Swapping side chains on a minibinder for ZapB

The starting design is a helical minibinder of 81 residues, and the prediction finds no reliable way for it to sit on its target, the cell division protein ZapB from Thermodesulfobacterium. Every structure and binding outcome here is computed, and none has been measured.

Target sequence: MGIVYDEVWFTTSREIKVCEENIKSLTKKLEALEKELNVKVSELEELQIKDNPKLRKLWQTYKALESEKQRLAGLKAFMEKS

Starting binder sequence: SKERLRILKAQGPGVIERAEKKVAEAEAAGINTRSMRDLKHLLHIFQFRFSQIQNQPRPSSDLLRTSLKVKRAIEEILAAN

In silico complex, binder last:
């Protein structure tokens, strides 16, 4: 039983570190795309994204970043309750 | 890894349901054995891990392996009680 708890703790801790690194990488990519395109992701409209591959990449990067942030929050909440 | 994912998706909901029922029965009966405390804790862990598996397009090998170990630990307690 202790081995199972230890493995869950270690793998969750590792997943947190990976998730934090992914957030850093996606944040840098998002900022670079916003600078290149001279636009903030908050200013995007659905119609603009549909017809523009670079705006679509910007939007996809934002969605990936938000997904990682949500995952990190869940992992941290789980570790605090454990 | 594909096999672990298949097993977890097929059996996870049933294991959660059986564990939830056993915990509820123990609480109603006032039973607080070490086995029931472990079951409550493992169920909490497994519910979290199972939600990760369902929400990730490609769950990691570590996630799948540890989730299966937790499932098996739950099943051992259920079989003994």
């Amino acid at each position: 039983m202790g081995i199972v708890y230890d493995e869950v703790w270690f793998t969750t801790s590792r997943e947190i570190k990976v998730c934090e690194e992914n957030i850093k990488s996606l944040t840098k990519k998002l900022e670079a795309l916003e600078k290149e395109l001279n636009v903030k992701v908050s200013e995007l409209e659905e119609l603009q994204i549909k017809d523009n591959p670079k705006l679509r990449k910007l939007w996809q990067t934002y969605k990936a970043l938000e997904s990682e942030k949500q995952r990190l929050a869940g992992l941290k909440a789980f570790m605090e309750k454990s | 890894s594909k096999e672990r994912l298949r097993i977890l998706k097929a059996q996870g909901p049933g294991v959660i349901e059986r564990a939830e029922k056993k915990v509820a029965e123990a609480e109603a009966a006032g039973i607080n054995t070490r086995s029931m405390r472990d079951l409550k804790h493992l169920l909490h862990i497994f519910q979290f891990r199972f939600s990760q598996i369902q929400n990730q397009p490609r769950p990691s090998s570590d996630l799948l392996r540890t989730s299966l170990k937790v499932k098996r630990a739950i099943e051992e307690i259920l079989a003994a009680n």

Each variant is made from the running best, which at first is the starting design.

Q: What comes of K to Y at position 69, in the binder's third helix, where the lysine has no established target contact?

A: A predicted loss. Trading a positive charge for an aromatic ring leaves the pose uncertain, so there are no contacts to explain the drop.

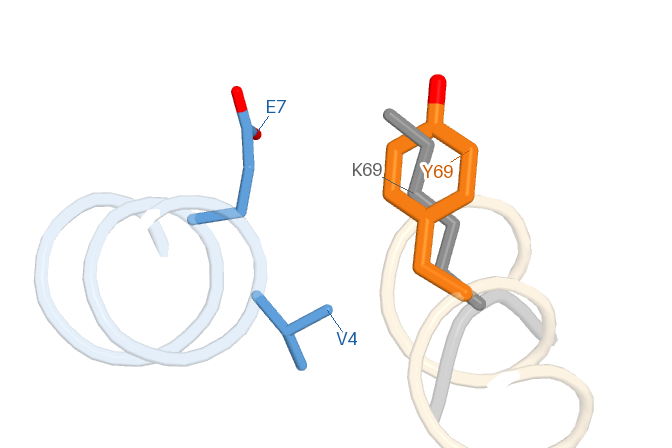
K to Y at position 69, with the old side chain in gray, the new one in orange and target residues V4 and E7 in blue. The close-ups each come from a single predicted structure, whose polar contacts are dashed; the description keeps to bonds found in a majority of the models.

Q: How does L to M at position 42 fare, in the binder's second helix, where the leucine also lacks a defined partner?

A: It is predicted to diminish binding. Methionine is still hydrophobic, though more flexible, and the binder remains without a dependable placement.

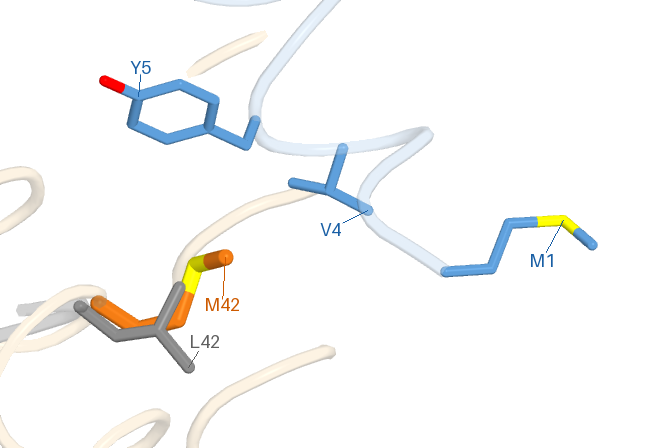
L to M at position 42, with target M1, V4 and Y5.

Q: What about L to I at position 42 plus F to L at position 48, two second-helix sites with no settled contacts?

A: The pair is predicted to be damaging. One swap moves a branch toward the backbone and the other removes a ring, but the pose stays unresolved and neither can be singled out.

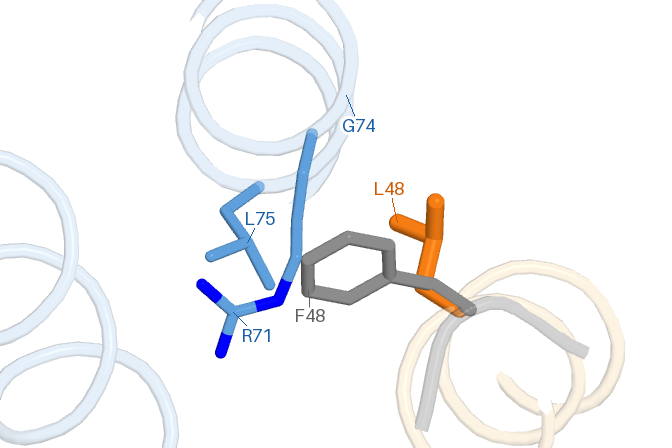
F to L at position 48, with target R71, G74 and L75 and the old binder laid onto the new pose.

Q: How do D to E at position 62 and V to L at position 70 do together, at third-helix sites with no clear partners?

A: They give a predicted loss. Each adds a carbon while keeping its chemical character, and without a trustworthy pose the cause is unclear.

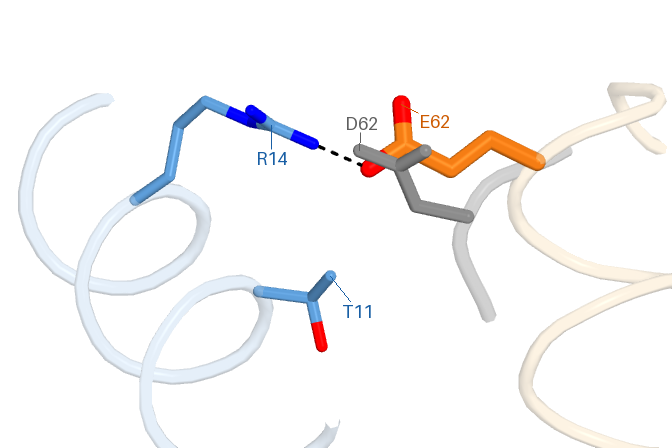
D to E at position 62, with target T11 and R14.

Q: What follows from Q to K at position 52, where the second-helix glutamine has no assignable contact?

A: The added positive charge is predicted to be damaging. Again there is no firm pose to interpret, and the starting design remains the running best.

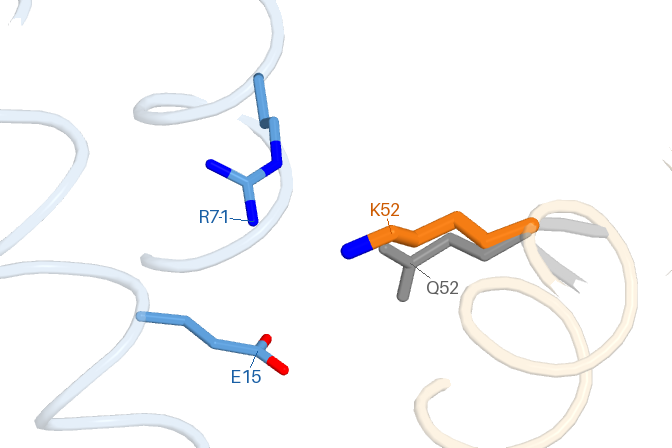
Q to K at position 52, with target E15 and R71 and the old binder laid onto the new pose.

Q: What comes of H to R at position 41, where the second-helix histidine has no established partner?

A: A predicted gain, and this variant becomes the running best. The binder now takes a credible pose, with its R41 resting against target Y5. Arginine's long reach and flat, positively charged tip may suit the tyrosine ring.

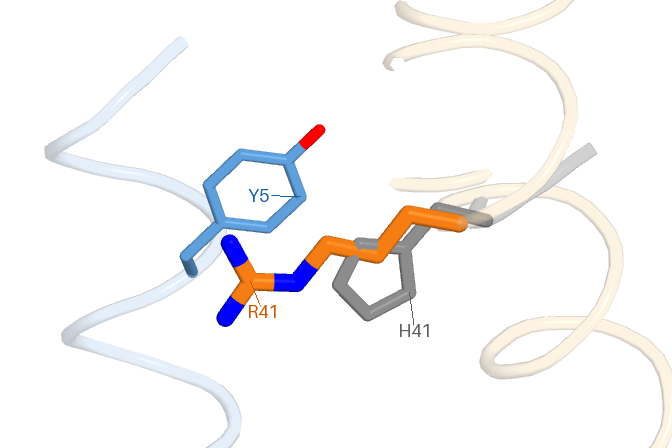
H to R at position 41, with target Y5.

Q: How does R to K at position 41 fare, replacing the arginine that lies against target Y5?

A: It is predicted to diminish binding, and the pose becomes uncertain. Lysine keeps the positive charge, which suggests that the shape or hydrogen bonding of arginine's guanidinium group matters too.

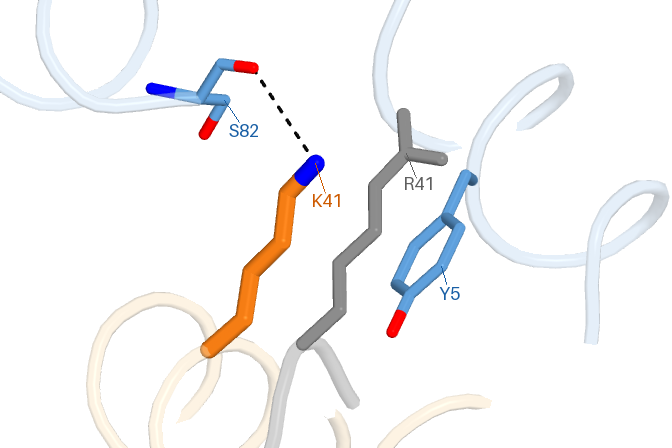
R to K at position 41, with target Y5 and S82.

Q: What about D to L at position 38, where the second-helix aspartate hydrogen bonds to target Y5?

A: The result is a large predicted loss, with no reliable pose. Leucine's side chain cannot form that hydrogen bond, which probably helps hold the tyrosine in place.

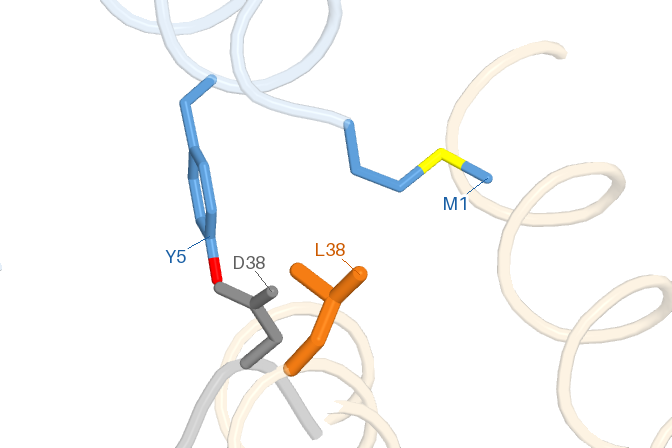
D to L at position 38, with target M1 and Y5.

Q: What happens with D to I at position 38 and R to V at position 41, replacing two partners of target Y5?

A: Predicted binding drops sharply, and the binder loses its defined placement. These branched hydrophobic side chains offer neither aspartate's hydrogen bond nor arginine's reach, though their shares of the loss cannot be separated.

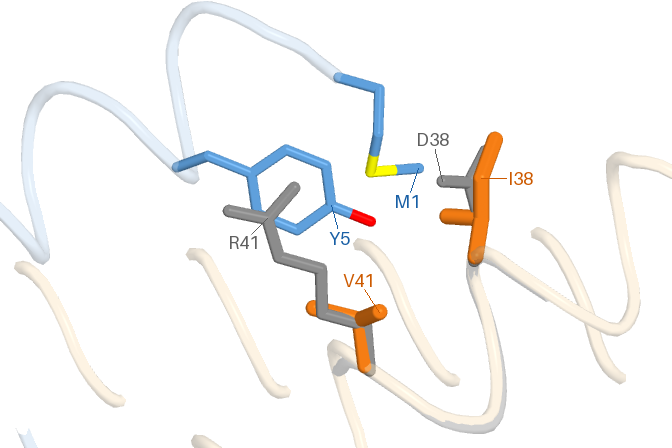
D to I at position 38 and R to V at position 41, laid onto the earlier design's pose, with target M1 and Y5.

Q: Binder I45 in the second helix nestles against target Y5, V8 and F78, while binder A73 in the third meets target M1. How do I to Q at position 45 and A to E at position 73 fare?

A: Together they are predicted to be very damaging, and no convincing pose remains. Both put polar groups against largely hydrophobic surface, so either could be responsible.

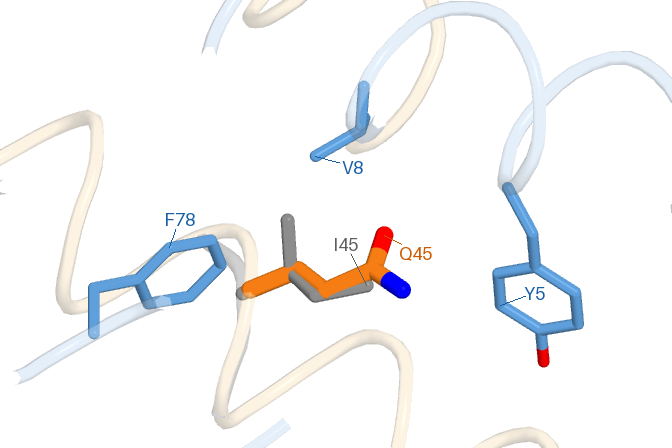
I to Q at position 45, laid onto the earlier design's pose, with target Y5, V8 and F78.

Q: What follows from I to Y at position 77, where the third-helix isoleucine only grazes target M1?

A: A large predicted loss, with the pose in doubt. So light a contact does not explain it, although the bulkier ring might crowd the interface or disturb the binder's own packing.

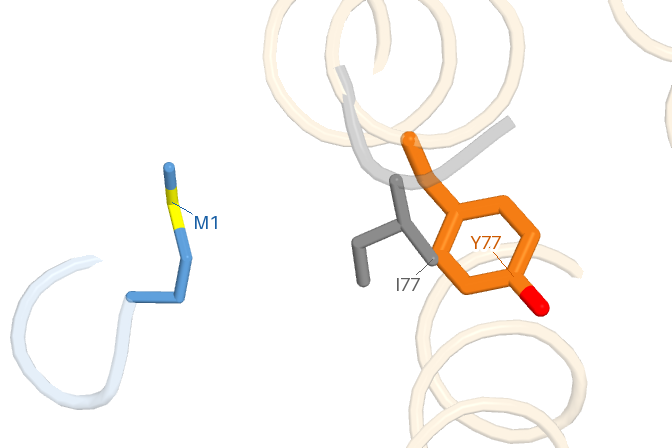
I to Y at position 77, with target M1.

Q: What does R to G at position 41 do, given the arginine's contact with target Y5?

A: It is predicted to diminish binding greatly, leaving no settled pose. Glycine has no side chain to offer the tyrosine, and it may also loosen the helix.

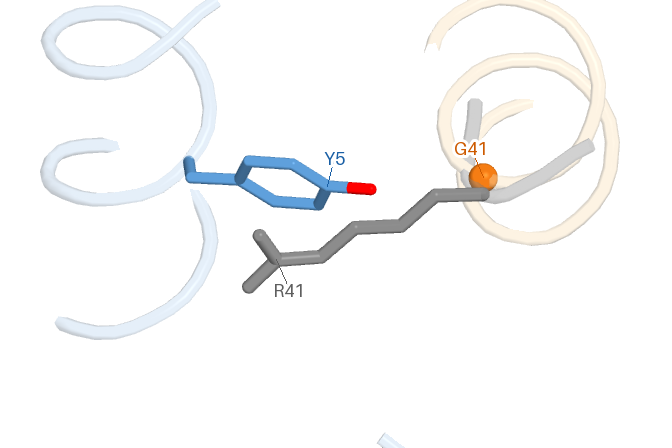
R to G at position 41, with target Y5.

Q: And R to M at position 41, at the same contact with target Y5?

A: This brings a large predicted loss and an unresolved pose. Methionine is long and flexible but lacks the flat, charged tip, so length alone seems insufficient.

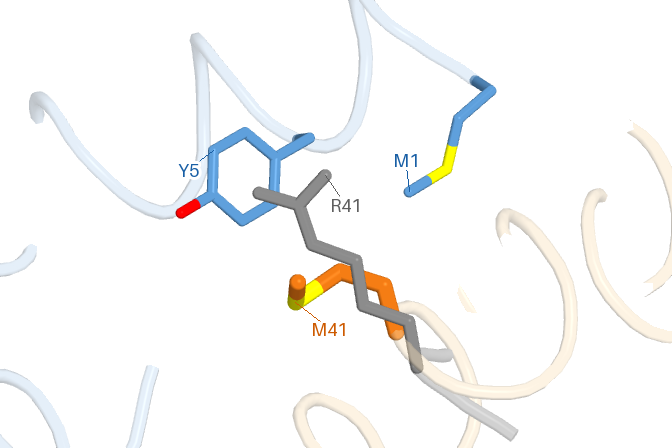
R to M at position 41, with target M1 and Y5.

Q: Binder R41 touches target Y5, and binder L42 sits against target M1 and Y5. What comes of R to L at position 41 with L to A at position 42?

A: The combination is predicted to be severely damaging, and the binder has no clear placement. Both side chains get shorter, plausibly uncovering target Y5, but the effect of each is not isolated.

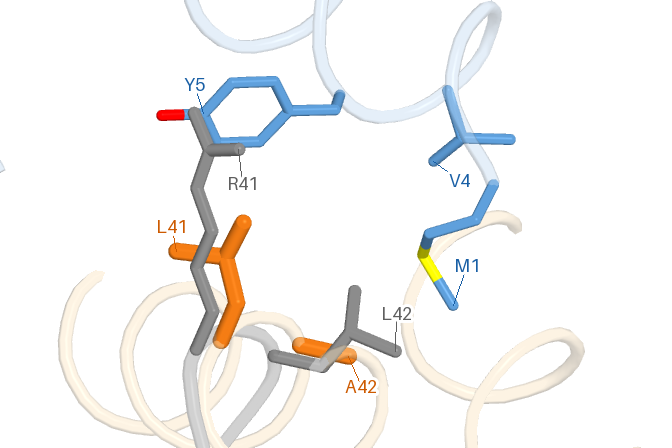
R to L at position 41 and L to A at position 42, with target M1, V4 and Y5.

Q: Binder Q52 hydrogen bonds to target E15, and binder Q56, in a loop, brushes target E15 and R71. How do Q to E at position 52 and Q to L at position 56 fare?

A: The pair is predicted to be advantageous, and both swaps join R41 in the running best. Binder E52 forms a salt bridge with target R71, and binder L56 leans on the same residue. An arginine offers both a charged tip and a hydrocarbon stem, so the two swaps may complement each other, though neither can take the credit alone.

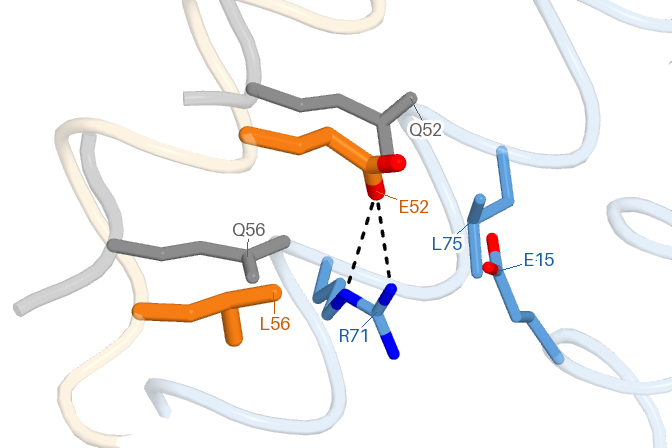
Q to E at position 52 and Q to L at position 56, with target E15, R71 and L75.

Q: What about S to V at position 60, where the binder's loop serine lightly touches target E15?

A: A predicted loss. The valine makes no consistent contact with the target, and a small hydroxyl group is probably a better neighbor for the charged glutamate.

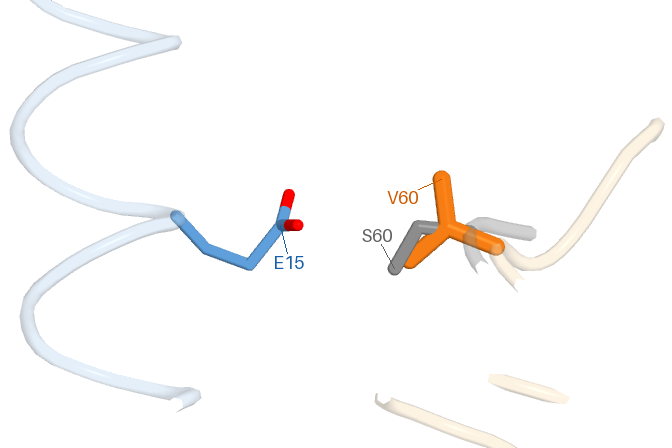
S to V at position 60, with target E15.

Q: Binder F48 lies across target G74, L75 and F78, while binder V70 just reaches target V4 and V8. What happens with F to L at position 48 and V to M at position 70?

A: They are predicted to diminish binding steeply, and the pose is no longer dependable. Losing the broad aromatic surface is a plausible cause, but the methionine could contribute as well.

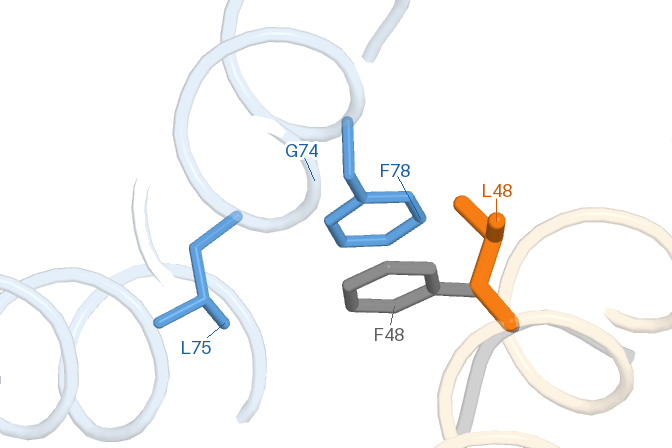
F to L at position 48, laid onto the earlier design's pose, with target G74, L75 and F78.

Q: How does F to E at position 48 fare on its own, replacing the ring that covers target G74, L75 and F78?

A: The predicted loss is large, and no firm pose survives. This hydrophobic patch probably favors a ring over a carboxylate, which is costly to take out of water.

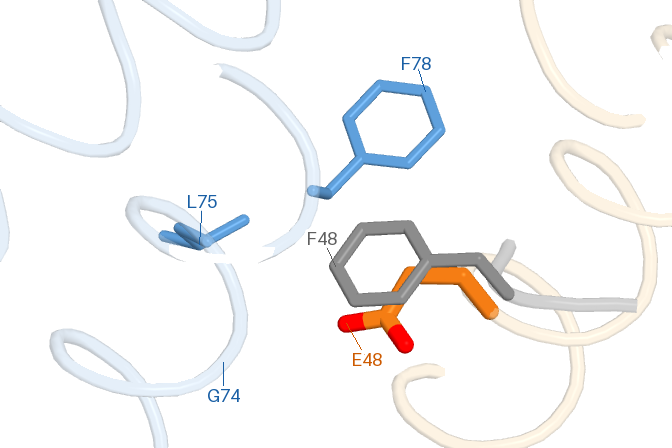
F to E at position 48, with target G74, L75 and F78.

Q: What comes of R to F at position 49, where the second-helix arginine hydrogen bonds to target T11, T12 and the backbone of V8?

A: It is predicted to boost binding greatly, and the variant becomes the running best. Binder F49 presses against target V8 and F78. Elsewhere, binder E52 adds packing against target R71, and binder T66 gains a hydrogen bond to target E7 and close contact with target V8. The ring likely extends the hydrophobic cluster of binder I45 and F48, which seems to outweigh the lost hydrogen bonds.

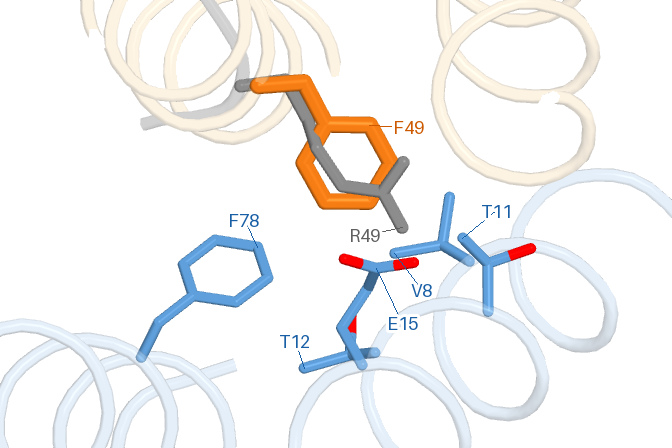
R to F at position 49, with target V8, T11, T12, E15 and F78.

The overall best design carries four swaps: H to R at position 41, R to F at position 49, Q to E at position 52 and Q to L at position 56. It shows a large predicted gain over the start and has a confidently modelled interface.

Final binder sequence: SKERLRILKAQGPGVIERAEKKVAEAEAAGINTRSMRDLKRLLHIFQFFFSEIQNLPRPSSDLLRTSLKVKRAIEEILAAN

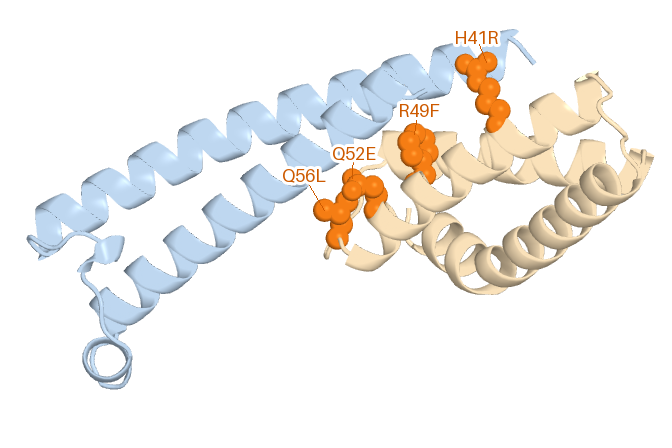
The whole final complex, with the target in pale blue, the binder in pale orange and the side chains that differ from the start as orange spheres.

The predictions favor a binder with a hydrophobic center on its second helix. Binder I45, F48 and F49 together cover target Y5, V8, G74, L75 and F78, with phenylalanine the best option tried at both 48 and 49. Beside this center, target Y5 is best served by a hydrogen bond from aspartate at binder position 38 and by packing from arginine at 41 and leucine at 42.

Around the edges, the favored design matches the target's charges. Binder E52 pairs with target R71, flanked by the hydrophobic L56. Binder D62 pairs with target R14, and binder R65 and K69 with target E7. Small hydroxyl side chains add hydrogen bonds, from binder S60 to target E15 and from binder T66 to target E7 and T11. Positions 65 and 66 are never varied, so their roles rest on modelled contacts alone.

The predictions argue against putting charged or polar side chains in the hydrophobic center, replacing the binder's polar D38 or S60 with hydrophobic residues, and placing a bulky tyrosine at 77. They also favor keeping arginine at 41, where even lysine falls short.